Scientist: The target is the SUKH-3 immunity protein of a toxin-antitoxin system, possibly just one domain of it.

Target sequence: MTELWNWKIDDRMTVAEVSTALADVLGLAVVSMGAADPARLPLDAVVCDVWLRPGEFPTSVDCYGIPDGVPEVGVIAAFARRLGRPCLFVDDTLDPGRHLLVGSDGTIRPVHLDVTEDDDGDVLSNLRLCSTHSPRCRAWSQCHQSQWAPDSVVPALAAA

Starting minibinder: SRKERKFLIAEALQLTREAFGGDAGEPLELLFQIHDNVTKNPARIKEAAELAAQLYEIIEERADKSQEKARELIETAAELVKELEEAAQ

Backbone model:
Amino acid sequence: MTELWNWKIDDRMTVAEVSTALADVLGLAVVSMGAADPARLPLDAVVCDVWLRPGEFPTSVDCYGIPDGVPEVGVIAAFARRLGRPCLFVDDTLDPGRHLLVGSDGTIRPVHLDVTEDDDGDVLSNLRLCSTHSPRCRAWSQCHQSQWAPDSVVPALAAA
Amino acid sequence: SRKERKFLIAEALQLTREAFGGDAGEPLELLFQIHDNVTKNPARIKEAAELAAQLYEIIEERADKSQEKARELIETAAELVKELEEAAQ
């Protein structure tokens, strides 16, 4: 079962930089959606799309065709390490501002952002760690019901 | 919602590749255009809805309905049309 992976990068990146890093991490061919000829797209190609938005994480990545069983969180962590740039993806909670921050070393922490919707997509700002030192996070049950509780840190895997 | 639109596009992309194989070029081209309008030009959501309707017609006409994946694709394309038409209102 294949699904869309979506994440953001804290710097402006080119399609080539993103697709090369992703291919290196996956060990698979990655074709950019803008460069692909749909009539000649290999059936097993991983397809990515990369675009820029304003904000603290200006590079957005959509990725399709990842084989079943490939761990999304692990790949994004390896990707962030490969680029040396933090990445951001949505935590599966009821709070749309709740995200997971992947540091440039591949560590993963829960964070909150302010999300402003506009016609061109979401604008993310004001990143804050999800922390027990924050009165807001202490009071809010959604922070404690996620597997990514306040102050959680998943270390960079020594899976290398 | 935008998440629902992207989810439906991702499913449609996968199912199109599975259902059409080497003949997937035309529906994939439409899906790439739909994705581009939804992600990069949200003000053009009505245009994305029109493209989705074209995609649905191609799939309904040409997919081998004896295949489960083709039937799933028809359903997914119909949901995509509905989602984009509602978003265009």

Colleague: Every structure and outcome here comes from a prediction model, and real binding may differ.

Scientist: What does F32L+T39D do to the binder?

Colleague: The variant ranks worse. In the starting design, both residues are in helix 2, where F32 rests against the target's M33 and P38, and T39 against its W51. The model cannot place the variant reliably, so its contacts are unknown and the two effects cannot be separated.

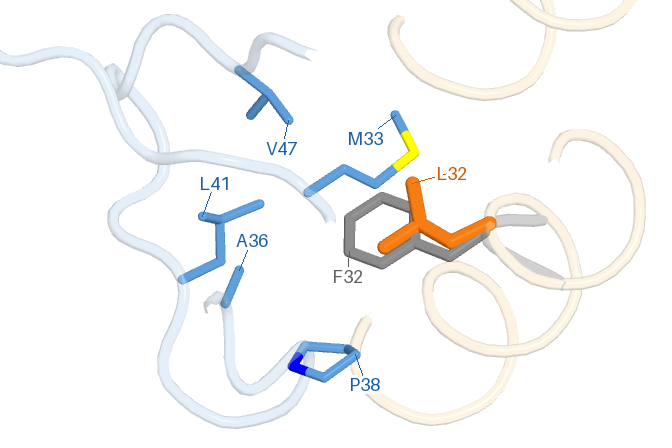
F32L near target M33, P38 and V47, with the variant laid onto the earlier pose; old side chains are gray, new ones orange and target residues blue. The close-ups each come from a single predicted structure, whose polar contacts are dashed; some don't hold up in repeat predictions, and the text doesn't count them.

Scientist: And K40Y, further along helix 2?

Colleague: Predicted affinity falls. K40 forms a salt bridge with the target's D49 and lies against its W51. The variant's pose is uncertain, but tyrosine lacks the positive charge for that bridge, a plausible reason for the drop.

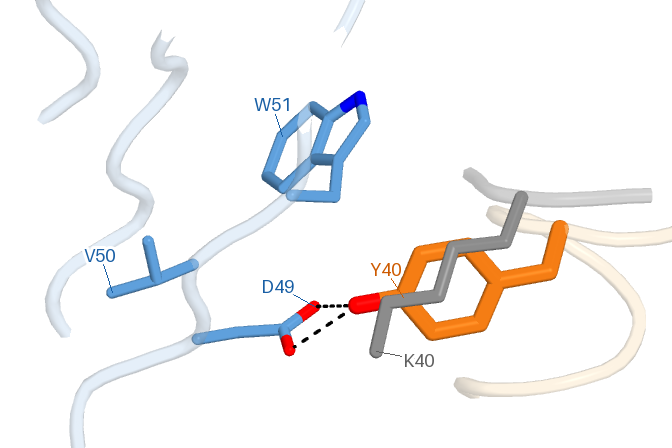
K40Y beside target D49, V50 and W51.

Scientist: What about F7N+A10S in helix 1?

Colleague: This is expected to be a much stronger binder, and it becomes the working design. F7 has no consistent target contact, whereas N7 hydrogen-bonds to the backbone of target L4. S10 keeps alanine's contacts with target L4 and Y64 and adds a hydrogen bond to the backbone of target T2. The binder's I9 also reaches Y64. Small polar side chains seem to suit the exposed backbone of the target's N-terminal loop, though neither substitution can be credited alone.

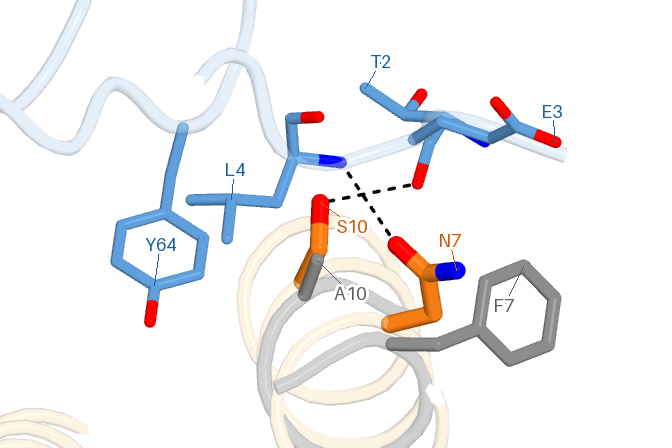
F7N and A10S with target T2, E3, L4 and Y64.

Scientist: How does E11A+A43S compare with that?

Colleague: It is less likely to bind, by the model. E11 in helix 1 leans on target M1, while the shorter alanine only grazes target T2. Loop position 43 skims target D119 as either alanine or serine. The binder's F32 also loses touch with target V47. Reduced packing may explain the result, but either substitution could be responsible.

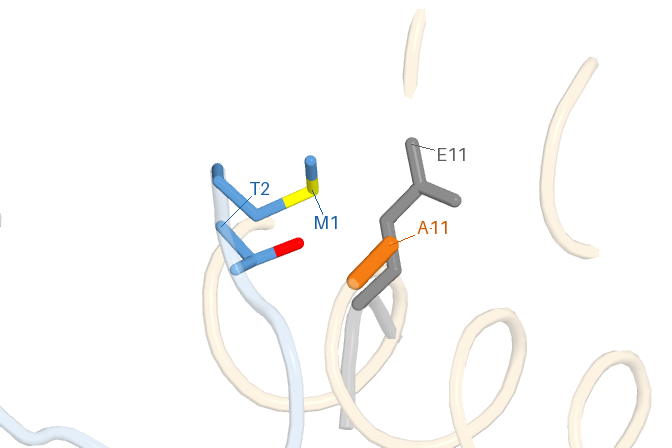
E11A near target M1 and T2.

Scientist: What happens with I9M+L13M?

Colleague: Predicted affinity is about unchanged, so the working design stays. Both helix 1 positions still contact target Y64, and methionine keeps them hydrophobic. Elsewhere, gains and losses may cancel: the binder's K3 gains a salt bridge to target D92, for example, while K6 loses its bridge to target D62 and N7 its hydrogen bond to target L4.

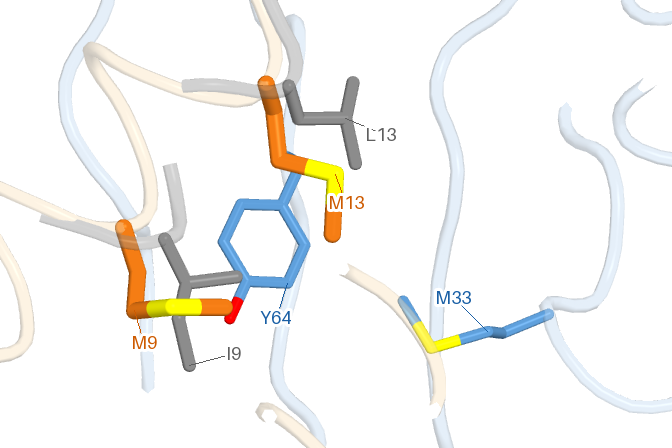
I9M and L13M with target M33 and Y64.

Scientist: And P42S, in the binder's loop after helix 2?

Colleague: It ranks about the same and is not kept. Proline sits against target D119 and D120. Serine instead hydrogen-bonds to the backbone of D119, through both its own backbone and its side chain. Those bonds may merely compensate for proline's packing and rigidity.

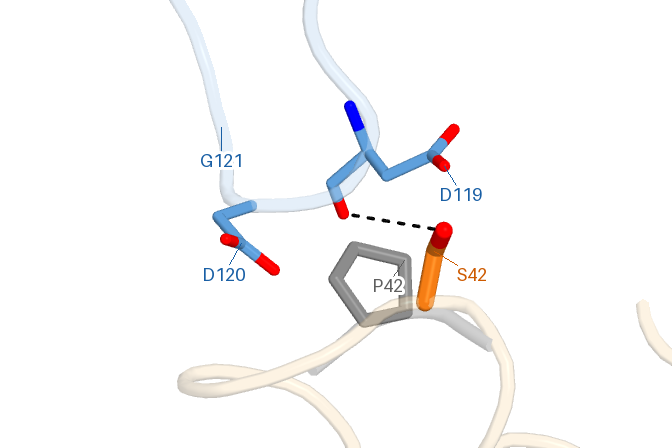
P42S beside target D119, D120 and G121.

Scientist: What does F32L do by itself?

Colleague: It is expected to reduce affinity sharply. In the working design, F32 covers a hydrophobic patch made of target M33, P38 and V47. With leucine, the model finds no dependable binding pose. Hydrophobicity alone seems insufficient here, and the broad aromatic ring is probably needed to span the patch.

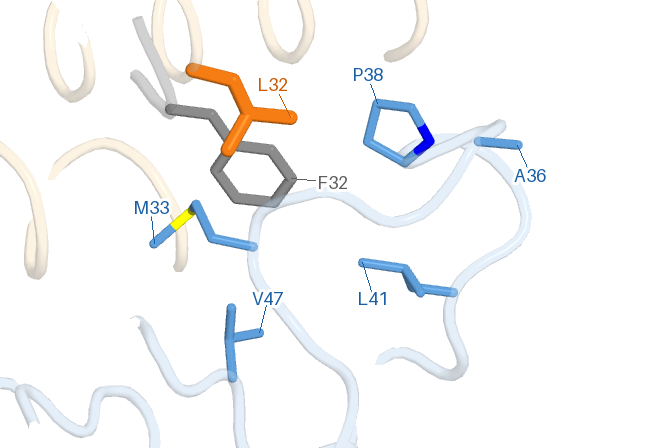
F32L among target M33, A36, P38, L41 and V47.

Scientist: How about N41G, in the binder's loop?

Colleague: That is expected to be a weaker binder. N41 holds no lasting target contact, and glycine only brushes target D119, D120 and G121. Its neighbours do change: binder K40 loses contact with target W51, and binder P42 with target D120. Glycine's flexibility may loosen this stretch, a cost apparently not offset by K6's added packing against target D62.

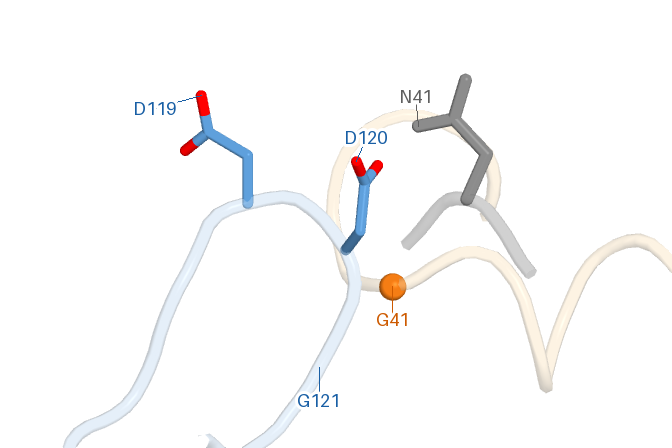
N41G near target D119, D120 and G121.

Scientist: What about R2L, at the start of helix 1?

Colleague: Predicted affinity rises, and the substitution joins the working design. By now R2 makes only glancing contact with the target's acidic loop from D118 to D122, and leucine has no persistent contact at all. The contacts don't explain the gain.

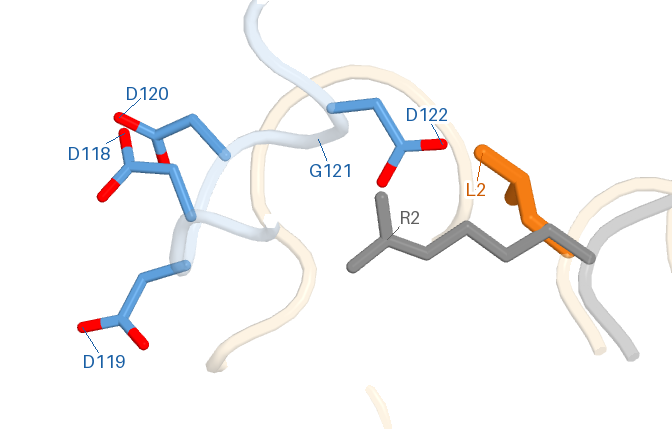
R2L and the target loop from D118 to D122.

Scientist: What does L13Q do?

Colleague: The variant is far less likely to bind, by the model. Leucine and glutamine both lie against target Y64, so the partner is unchanged but the chemistry differs. Methionine was tolerated here alongside I9M, which suggests that the site favors a hydrophobic side chain. Burying a polar amide without a hydrogen-bond partner is usually costly.

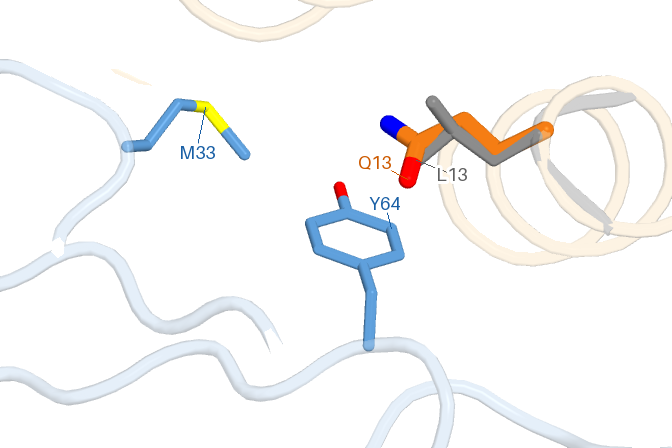
L13Q with target M33 and Y64.

Scientist: And I9M+R17H, both in helix 1?

Colleague: It ranks far worse, with a pose too uncertain to interpret. In the working design, I9 contacts target Y64, while R17 hydrogen-bonds to the backbone of target P42, L43 and A45. Histidine is shorter and cannot reproduce arginine's fan of hydrogen-bond donors. Since I9M appeared in a neutral variant, R17H is the likelier cause, though it is not tested alone.

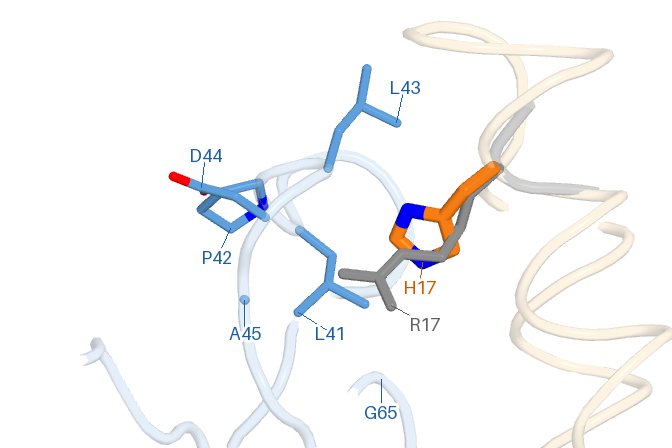
R17H beside the target loop from L41 to A45, and target G65.

Scientist: What comes of L28V, in helix 2?

Colleague: It is expected to enhance affinity and is carried forward. Leucine touches target L41, whereas valine meets target P38, next to the binder's F32. The shorter, branched side chain may fit this edge of the hydrophobic patch more comfortably.

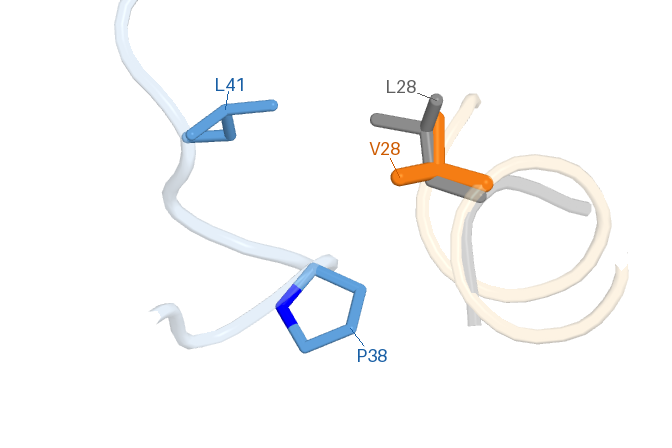
L28V with target P38 and L41.

Scientist: How does T39W fare?

Colleague: Predicted affinity falls. Threonine and tryptophan both contact target W51, so the large ring finds no new partner, although binder Q14 gains a hydrogen bond to target T2 elsewhere. The extra bulk may be awkward, but the contacts give no clear explanation.

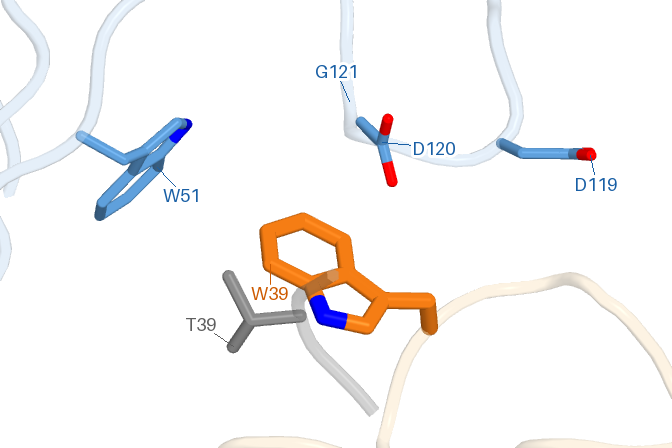
T39W near target W51 and D119 to G121, with the old binder laid onto the new pose.

Scientist: What about R5K+L13F in helix 1?

Colleague: The variant is more likely to bind, by the model, and becomes the working design. Neither arginine nor lysine at position 5 engages the target consistently. L13 contacts only target Y64, while F13 also reaches target L41, V47 and G65. Binder Q14 now rests against target T2, and R17 gives up contact with target L41. The ring's fuller coverage of a hydrophobic surface is the likely explanation, though R5K may contribute.

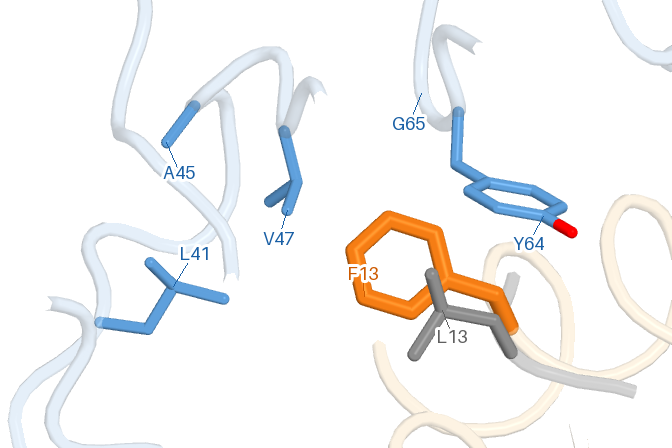
L13F among target L41, A45, V47, Y64 and G65.

Scientist: And K6E, in the same helix?

Colleague: This is expected to be a much weaker binder. K6 lies along target L4 and forms a salt bridge with target D62. Glutamate keeps the L4 contact and hydrogen-bonds to target N6, but puts a negative charge next to D62. Replacing attraction with repulsion probably outweighs both that bond and a new one from binder K3 to the L4 backbone.

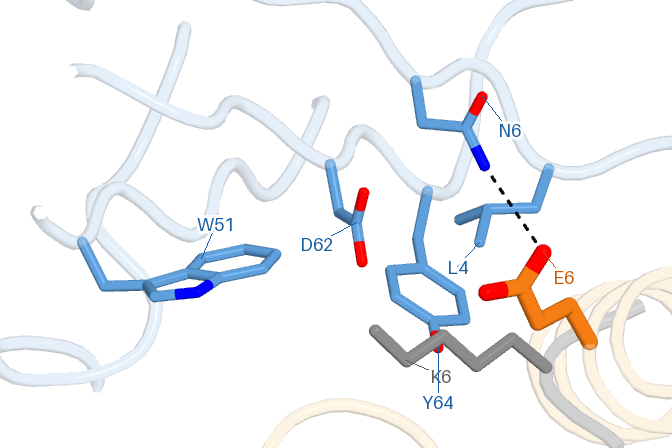
K6E with target L4, N6, W51, D62 and Y64.

Scientist: What does H35N+T39K do in helix 2?

Colleague: Predicted affinity falls steeply. H35 nestles among target M33, D49, D62 and Y64, hydrogen-bonding to D49 and Y64. Asparagine keeps those bonds but retains packing only with M33. K39 trades threonine's contact with target W51 for a salt bridge to D49. Helix 1 also loses contacts, from I9 to target Y64 and from S10 and Q14 to target T2. The polar bonds apparently cannot replace the lost fit, though the two substitutions remain confounded.

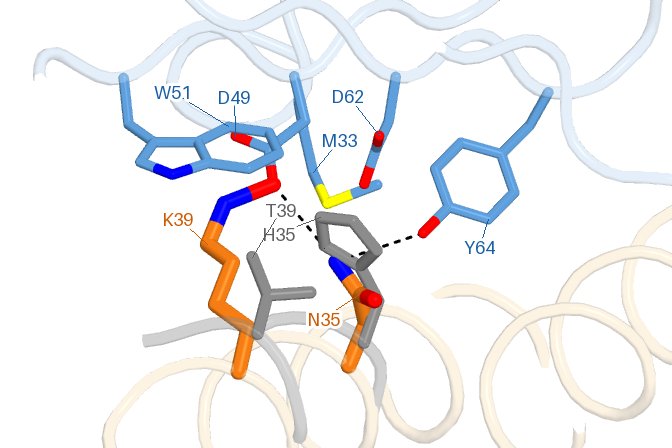
H35N and T39K with target M33, D49, W51, D62 and Y64.

Scientist: Which design comes out best overall?

Colleague: The one carrying R2L+R5K+F7N+A10S+L13F+L28V. It ranks far better than the start, and the model is confident about its interface.

Final sequence: SLKEKKNLISEAFQLTREAFGGDAGEPVELLFQIHDNVTKNPARIKEAAELAAQLYEIIEERADKSQEKARELIETAAELVKELEEAAQ

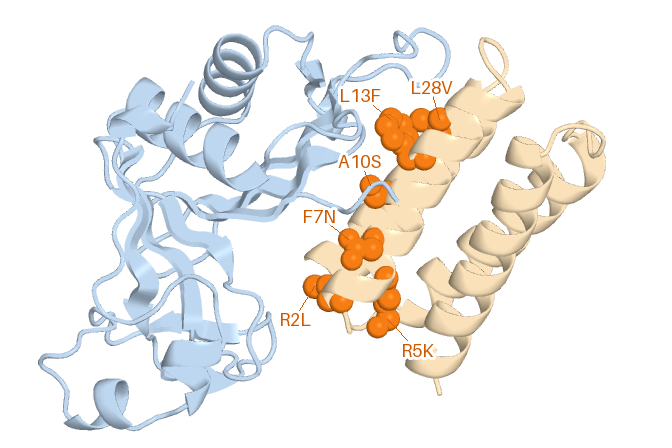
The final complex, with the target in pale blue, the binder in pale orange and side chains that differ from the start as orange spheres.

Scientist: So what does this target want from a binder?

Colleague: The predictions favor a hydrophobic center with well-placed polar groups around it. On the binder, that means F32 over target M33, P38 and V47, a hydrophobic residue at 13, probably best as phenylalanine, against target Y64, and a compact V28 beside target P38. H35 supplies both packing and hydrogen bonds at target D49 and Y64, with a modest T39 against target W51.

Around that center, the model favors positive charges at binder positions 6 and 40, facing target D62 and D49. It also favors hydrogen bonds to the target's loop backbone, from the small polar pair N7 and S10 at the N-terminus and from R17 at target L43 and A45.

The predictions argue against shrinking F32, a polar residue at 13, a negative charge at 6, tyrosine at 40, tryptophan at 39 and glycine at 41. Variants that replace R17 or H35 also rank far worse, though each carries a second substitution.